The target was a bacterial DUF302 domain-containing protein.

Target sequence: MYYQVESGKNFEQAVLDVETAVKNHNFGVLHVHDLGNTLRSKGVEFKEDCKVFEICNPHKASQVLEIDMRLNMALPCRVSVYTENNQTKIGMIEPQKVLSLLSSNNVLNEIAQAVQDEVIKIIEEAK

Starting minibinder sequence: SPEEAEDDEILFLLALIDFLIEGPKTIEEAERARRFFRSLTVSDKMQRFANKVVDAWIEELRAQ

Folding the sequences together gives this model.
């Protein structure tokens, strides 16, 4: 369901290295959301650091959308860099699990697995 | 069932992340999101957090 690893890097370095690893694997970074700062800016107490990368492989994305355009709402893939108990972590909800909640299409499942395998390599490179 | 609770947790997290990223533009949209969170079987801690988040966004929308 979840894939996550501990990183020996501080939060800021892990964020930089995720961005680099995403690009090294021919994914694009569409957005980076500082969720920790967003929560605090709205007055919600939140002690940890948390950034969410929205990443996309354009060729895989186009394959998914050709099958079902409604899946644009579940794309792109999201990779989180966050802190917990003074430990930097990098993780994701498995793309294959996310897709399985939306579709039983076997071709989409194969694409999601291929995306998941590549994002795991990205996370392992960045940790 | 345990499987349904696991699916609800994922749907809750996805909806919560989407809320934090794209935020509602109206109080009605914020309350619709709250009703969706409440429809899912997740821990009391998760439900309380989502309520705090929705309340914070509604407060800001009212100040506009």
């Amino acid at each position: 369901m979840y894939y996550q690893v501990e990183s020996g890097k501080n939060f800021e370095q892990a964020v930089l290295d995720v961005e680099t690893a995403v690009k090294n694997h021919n994914f694009g970074v569409l957005h980076v959301h500082d969720l920790g700062n967003t929560l605090r800016s709205k007055g919600v107490e939140f002690k940890e650091d948390c950034k969410v990368f929205e990443i996309c492989n354009p060729h895989k994305a186009s394959q998914v959308l050709e099958i079902d355009m409604r899946l644009n709402m579940a794309l792109p893939c999201r990779v989180s860099v966050y802190t917990e108990n003074n430990q930097t972590k990098i993780g994701m909800i498995e793309p294959q699990k996310v897709l399985s909640l939306l579709s039983s299409n076997n071709v989409l499942n194969e694409i999601a697995q291929a995306v998941q395998d590549e994002v795991i390599k990205i996370i392992e490179e960045a940790k | 069932s345990p499987e349904e609770a696991e699916d609800d947790e994922i749907l809750f997290l996805l909806a919560l992340i989407d809320f934090l990223i794209e935020g509602p533009k109206t109080i009605e949209e914020a309350e619709r999101a709250r009703r969706f969170f409440r429809s899912l079987t997740v821990s009391d801690k998760m439900q309380r957090f989502a309520n705090k988040v929705v309340d914070a966004w509604i407060e800001e929308l009212r100040a506009q």

All structures and binding changes were computed rather than measured, reflecting a model's assessment of each variant's interface.

The first variant, aspartate 7 to tryptophan with tryptophan 57 to aspartate, was predicted to be strongly affinity-lowering. In the starting binder, Asp7 on helix 1 formed a salt bridge with target Lys97 and lay against Leu101, while Trp57 on helix 3 rested on target Thr38 and Lys42. The mutant could not be placed reliably on the target, so neither mutation could be singled out. The starting design remained the running best.

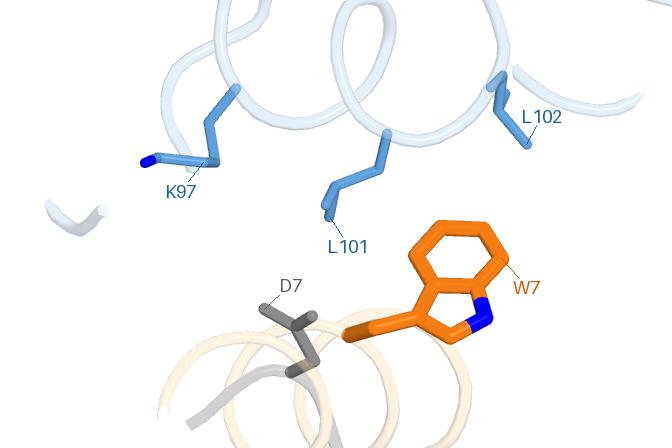
Aspartate 7 to tryptophan, with the old side chain in gray, the new one in orange, and target Lys97, Leu101 and Leu102 in blue. Dashes in these pictures mark polar contacts in a single prediction; only those that persist from model to model count as bonds in the text.

With glutamate 9 changed to leucine and leucine 20 to valine, the binder was expected to be about equivalent to the running best. On helix 1, position 9 exchanged a hydrogen bond to target Tyr2 for packing against Met1. Val20 kept the contacts with target Leu35 and Leu39 and added Thr38. Helix 3 gained packing, while binder Ile17 lost target Arg78. Gains and losses may have cancelled, and neither mutation was kept.

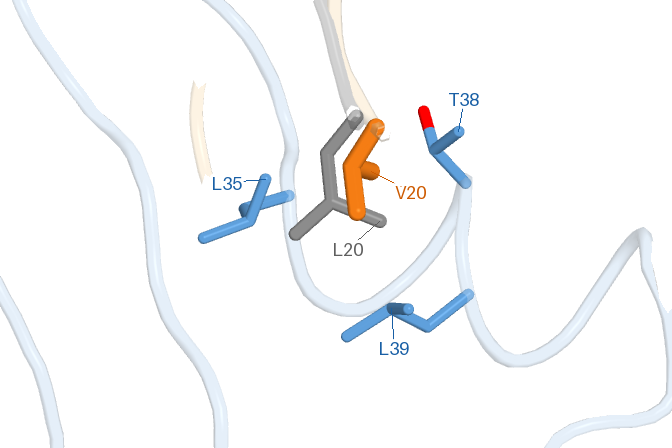
Leucine 20 to valine, beside target Leu35, Thr38 and Leu39.

Mutating aspartate 7 to arginine rendered the binder more potent in predicted binding. Arg7 still lay against target Leu101 but gave up the salt bridge to Lys97, which paired with binder Glu6 instead. Binder Glu9 also gained contact with target Met1, and binder Lys52 with target Val44. The benefit may have come from this rearrangement, since arginine itself found no new partner. This variant became the running best.

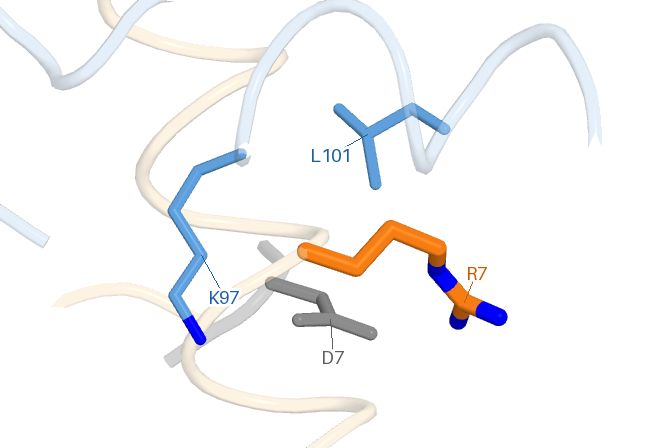
Aspartate 7 to arginine, beside target Lys97 and Leu101.

The variant combining glutamate 9 to tryptophan with isoleucine 21 to asparagine lost much of its predicted affinity and was discarded. Glu9 had touched target Met1 and hydrogen-bonded to Tyr2, and Ile21 had rested on target His33. No dependable bound structure emerged. Either the added bulk at position 9 or the loss of a nonpolar contact at position 21 could have been responsible.

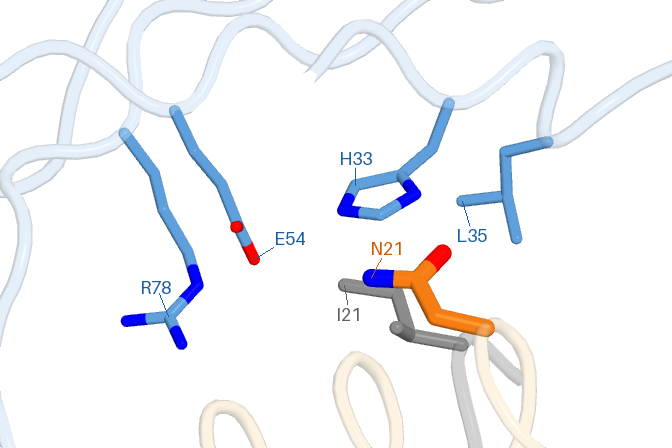
Isoleucine 21 to asparagine, with target His33, Leu35, Glu54 and Arg78.

The leucine 20 to isoleucine variant was predicted to be affinity-enhancing. Ile20 retained target Leu35 and Leu39 and also reached Thr38. On helix 3, Phe49, Ala56 and Trp57 gained contacts with target Phe46, Lys42 and Leu39, respectively, although binder Ile17 drew away from target Arg78 and binder Lys52 from target Val44. Branching near the backbone may have suited this target helix. Valine had reached the same residues without a net gain, but it was smaller and came with a second mutation. Ile20 joined Arg7 in the running best.

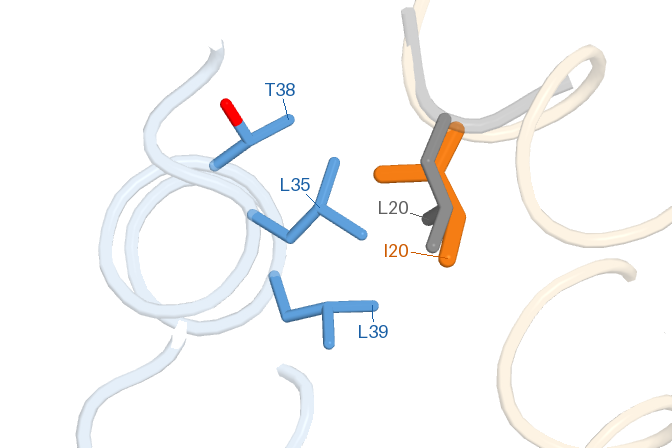
Leucine 20 to isoleucine, beside target Leu35, Thr38 and Leu39.

With isoleucine 21 changed to tyrosine and tryptophan 57 to threonine, the binder was expected to be far inferior. Ile21 had contacted target His33 and Leu35, and Trp57 had spanned target Thr38, Leu39 and Lys42. Tyrosine may have been too large for the first site, or threonine too small for the second, but the modelled complex was too uncertain to tell. Both mutations were dropped.

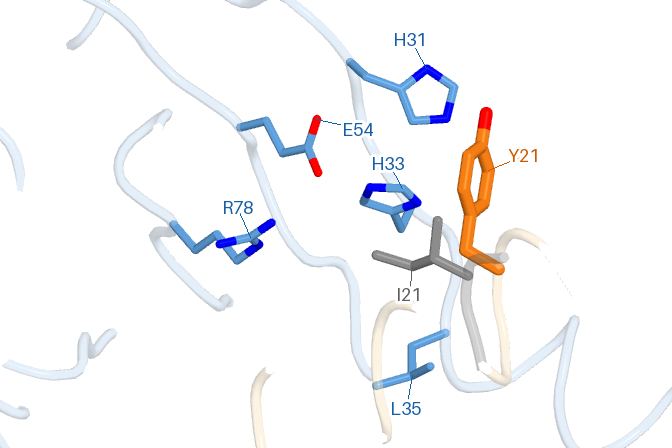
Isoleucine 21 to tyrosine, with target His31, His33, Leu35, Glu54 and Arg78.

Returning arginine 7 to aspartate while mutating isoleucine 17 to proline made predicted binding far weaker. Asp7 recovered its salt bridge with target Lys97, and Pro17 touched target Leu35 as isoleucine had. Binder Glu9 lost target Met1, but binder Ile10 and Leu14 gained contacts, so the interface gave little sign of so large a loss. Proline lacks the backbone hydrogen that a helix needs and probably strained helix 1, adding to the cost of undoing a favorable mutation. The running best was unchanged.

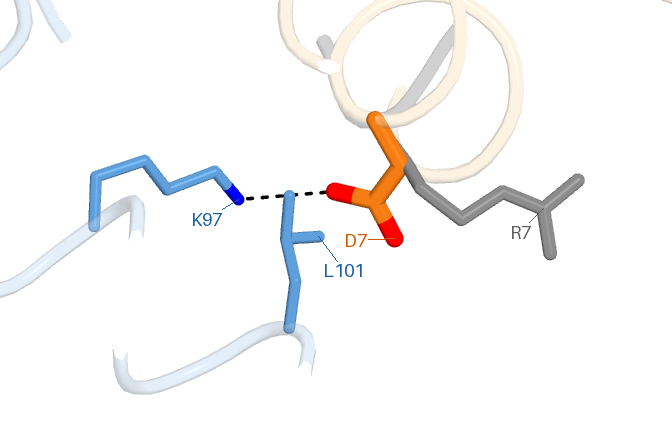
Arginine 7 to aspartate, beside target Lys97 and Leu101.

The isoleucine 17 to glutamate variant roughly kept its predicted affinity. Where Ile17 had contacted only target Leu35, Glu17 also reached target Val52 and Arg78, forming a salt bridge with the latter. The cost of taking a charged group out of water may have offset the new interactions. The mutation was not carried forward.

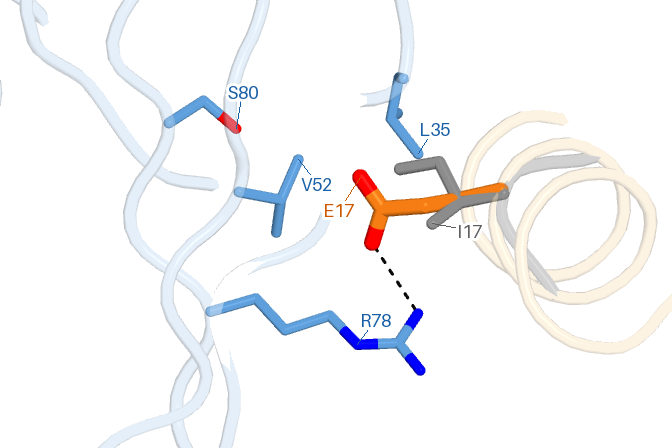
Isoleucine 17 to glutamate, with target Leu35, Val52, Arg78 and Ser80.

The isoleucine 17 to threonine variant was computed to be affinity-preserving. The smaller side chain gave up firm contact with target Leu35 and only grazed that residue and Arg78. This suggested that close packing at position 17 contributed little in this background. The running best retained isoleucine.

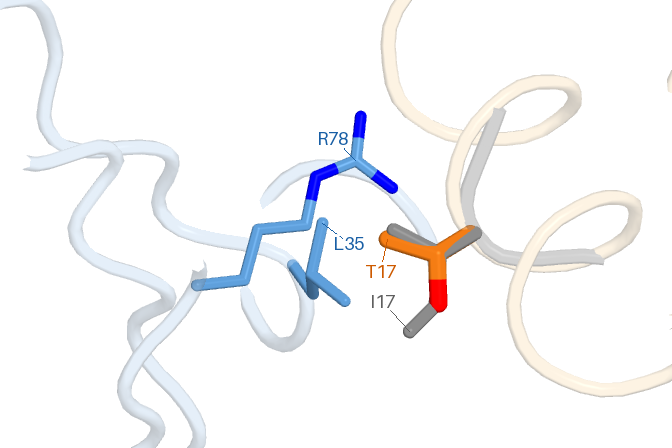
Isoleucine 17 to threonine, beside target Leu35 and Arg78.

With glutamate 6 changed to aspartate, the binder was expected to bind about equally well. Glu6, early in helix 1, had lain against target Met1 and Lys97 and formed a salt bridge with the lysine. Aspartate, shorter by one carbon, kept only the Met1 contact. The bridge therefore seemed dispensable, at least while the position stayed small and acidic. Glu6 remained in place.

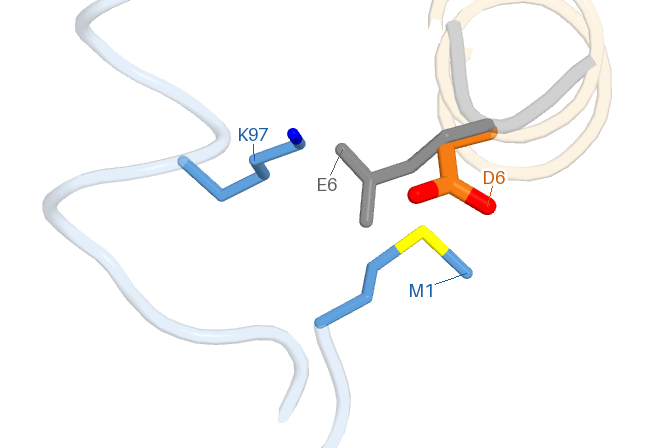
Glutamate 6 to aspartate, beside target Met1 and Lys97.

Mutating alanine 56 to isoleucine rendered the binder far less potent in predicted binding. The larger side chain on helix 3 kept target Lys42 and added Val44. Elsewhere, however, binder Ile17, Phe49 and Trp57 lost their respective contacts with target Leu35, Phe46 and Thr38. The extra bulk probably wedged the surfaces apart, so that a local gain cost packing across the interface. Alanine was retained.

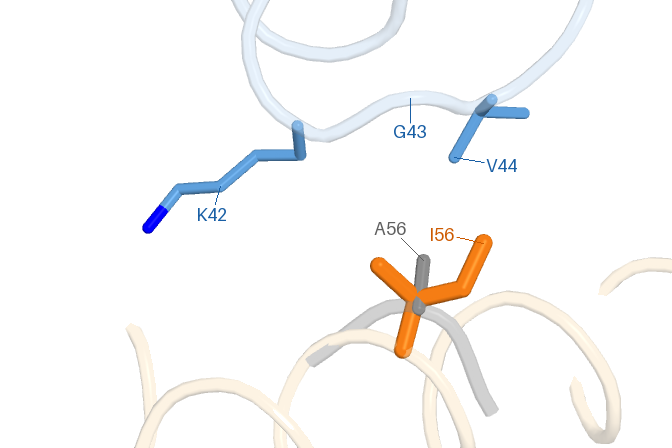
Alanine 56 to isoleucine, with target Lys42, Gly43 and Val44.

The glutamate 6 to tyrosine variant lost predicted affinity and was set aside. Tyr6 lay against target Met1 and hydrogen-bonded to its backbone, but no longer engaged Lys97. Because aspartate had lost the same salt bridge without penalty, the likelier cause was the removal of negative charge near the lysine or the introduction of a bulky ring.

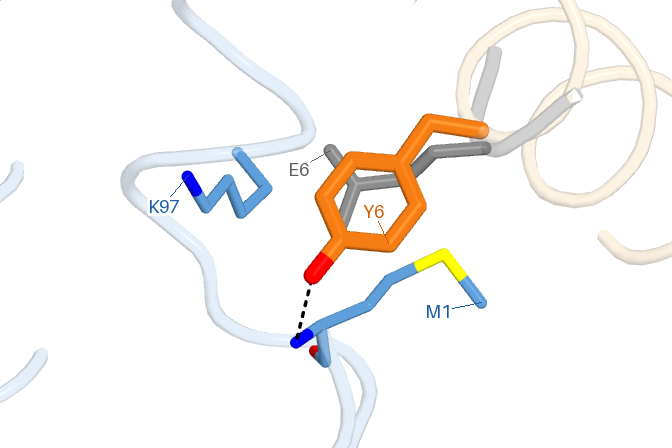
Glutamate 6 to tyrosine, beside target Met1 and Lys97.

The lysine 52 to valine variant was predicted to leave affinity about the same. Lys52 on helix 3 had only brushed target Val44, whereas valine settled against it. This small nonpolar contact with a target loop apparently added little, and the mutation was not adopted.

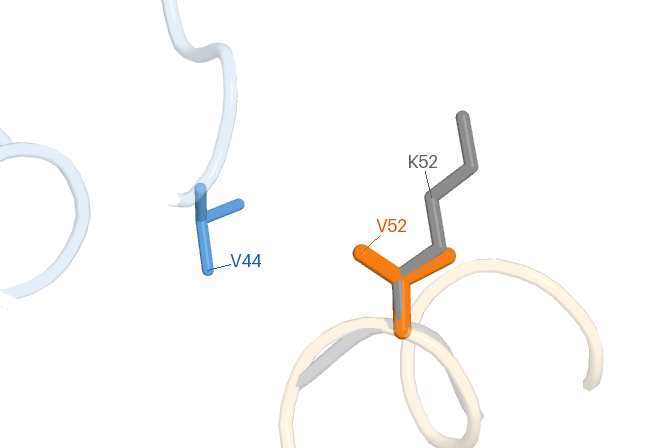
Lysine 52 to valine, beside target Val44.

With leucine 13 changed to valine and leucine 14 to glutamine, the design was expected to be a superior binder. In the middle of helix 1, Val13 kept target Ile93 but gave up Tyr2. Leu14 had merely skimmed target Arg78, Ile93 and Val98, whereas Gln14 hydrogen-bonded to that arginine, and binder Ile17 regained contact with it too. A polar amide plausibly suited the charged neighbor better than a loosely packed leucine, although neither mutation was tested alone. Both entered the running best.

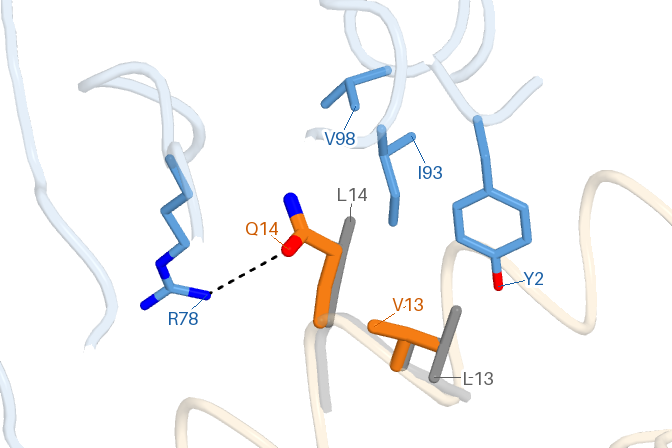
Leucine 13 to valine and leucine 14 to glutamine, with target Tyr2, Arg78, Ile93 and Val98.

The variant pairing glutamate 9 to aspartate with phenylalanine 49 to tryptophan suffered a large loss of predicted affinity. The shorter Asp9 lost both packing and a hydrogen bond with target Tyr2 and scarcely reached Met1. Trp49 kept target Leu39 and Phe46 and added Val44, but binder Ile17 parted from target Arg78 and binder Ala56 from target Lys42. Lost reach on helix 1, crowding by helix 3, or both could have accounted for the result. Neither mutation was kept.

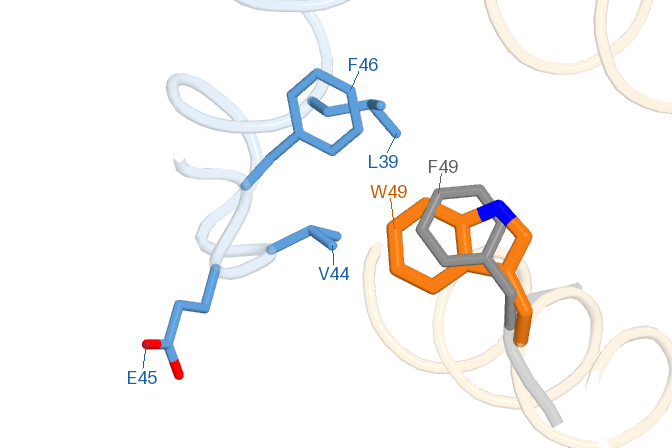
Phenylalanine 49 to tryptophan, with target Leu39, Val44, Glu45 and Phe46.

The tryptophan 57 to tyrosine variant was modelled as affinity-preserving. Tyr57 stayed against target Lys42 but lost Thr38 and Leu39, and binder Ile20 lost target Leu35. An aromatic ring lying along the lysine's hydrocarbon chain may have supplied most of what this position needed. Tryptophan stayed in the running best.

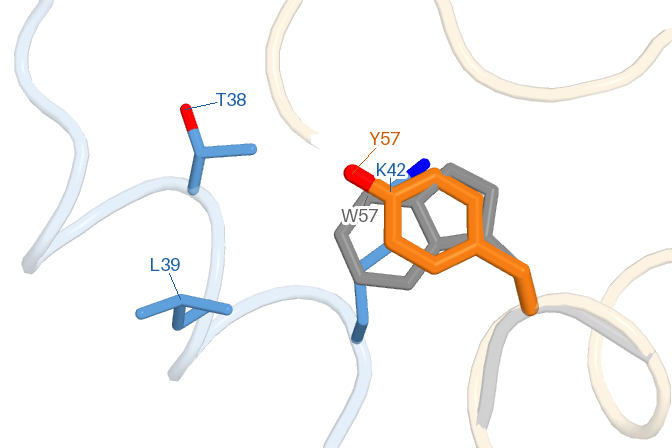
Tryptophan 57 to tyrosine, beside target Thr38, Leu39 and Lys42.

With phenylalanine 49 changed to tyrosine, the design was expected to be an inferior binder. Phe49 had nestled against target Leu39 and Phe46, while Tyr49 left both and contacted target Val44 instead. The added hydroxyl was probably hard to accommodate in this nonpolar site and displaced the ring. Phenylalanine was retained.

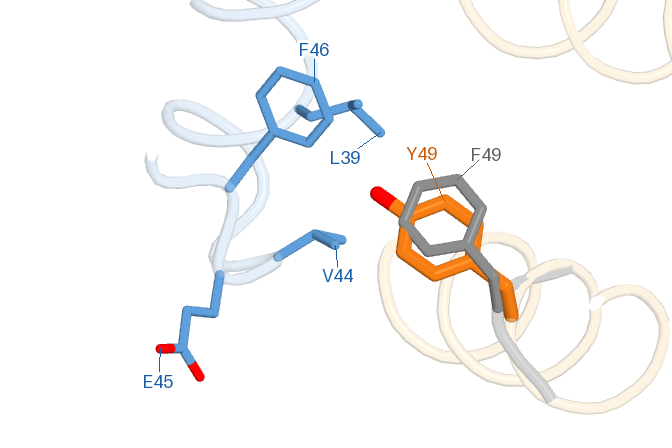
Phenylalanine 49 to tyrosine, with target Leu39, Val44, Glu45 and Phe46.

Mutating isoleucine 17 to threonine and isoleucine 21 to lysine left the binder far less potent in predicted binding. Thr17 made only glancing contact with target Leu35 and Arg78, where isoleucine had packed. Lys21 kept target His33, added His31 and formed a salt bridge with Glu54, yet binder Gln14 lost its hydrogen bond to target Arg78. A positive charge near that arginine may have disturbed the site. Threonine alone had been tolerated, but before Val13 and Gln14 were present, so lysine could not take all the blame. Both mutations were discarded.

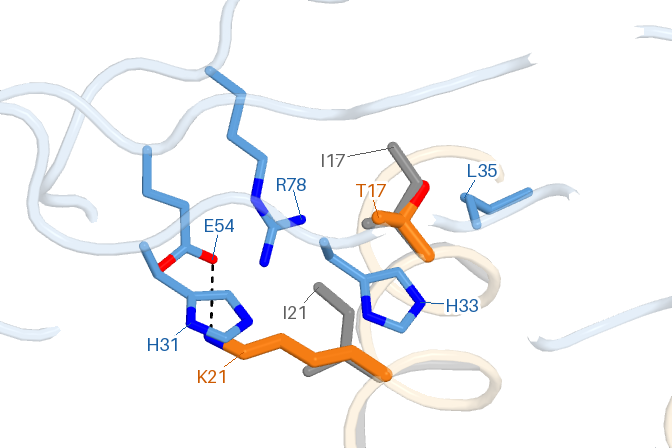
Isoleucine 21 to lysine and isoleucine 17 to threonine, with target His31, His33, Leu35, Glu54 and Arg78.

The best design overall carried aspartate 7 to arginine, leucine 13 to valine, leucine 14 to glutamine and leucine 20 to isoleucine. Its interface was modelled with confidence, and it was predicted to bind far better than the starting design.

Final sequence: SPEEAERDEILFVQALIDFIIEGPKTIEEAERARRFFRSLTVSDKMQRFANKVVDAWIEELRAQ

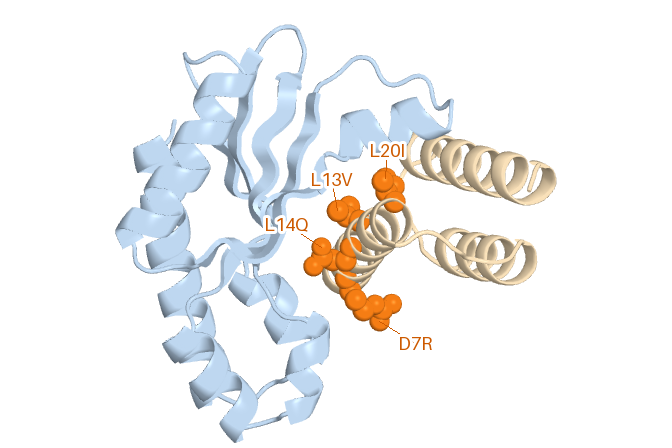
The final complex, with the target in pale blue, the binder in pale orange, and side chains that differ from the start as orange spheres.

Against this target, the predictions favored a first helix that combined aliphatic packing with well-placed polar groups. Binder Ile10, Leu11 and Val13 together covered target Met1, Ile93, Lys97 and Leu101, while binder Ile20 fitted against target Leu35, Thr38 and Leu39, and binder Ile21 against target His33. Between these patches, target Arg78 formed a hydrogen bond with binder Gln14 and a salt bridge with binder Asp18. Near the start of the helix, the preferred design had an acidic residue at position 6, arginine rather than aspartate at 7, and a glutamate at 9 that reached target Tyr2. Position 17 tolerated glutamate or threonine when each was tried alone.

On helix 3, the predictions favored phenylalanine at position 49 against target Leu39 and Phe46, with binder Val53 also meeting that leucine. Around target Lys42, they favored a small residue at 56 and an aromatic ring at 57, alongside a salt bridge from binder Glu60. They argued against tyrosine at 6 or 49 and especially isoleucine at 56. On the less certain evidence of paired mutations, they also disfavored proline within helix 1, aspartate or tryptophan at 9, polar or bulky replacements at 21, tryptophan at 49 and small polar residues at 57. An added contact was no guarantee of better predicted binding, particularly when it came at the expense of packing elsewhere.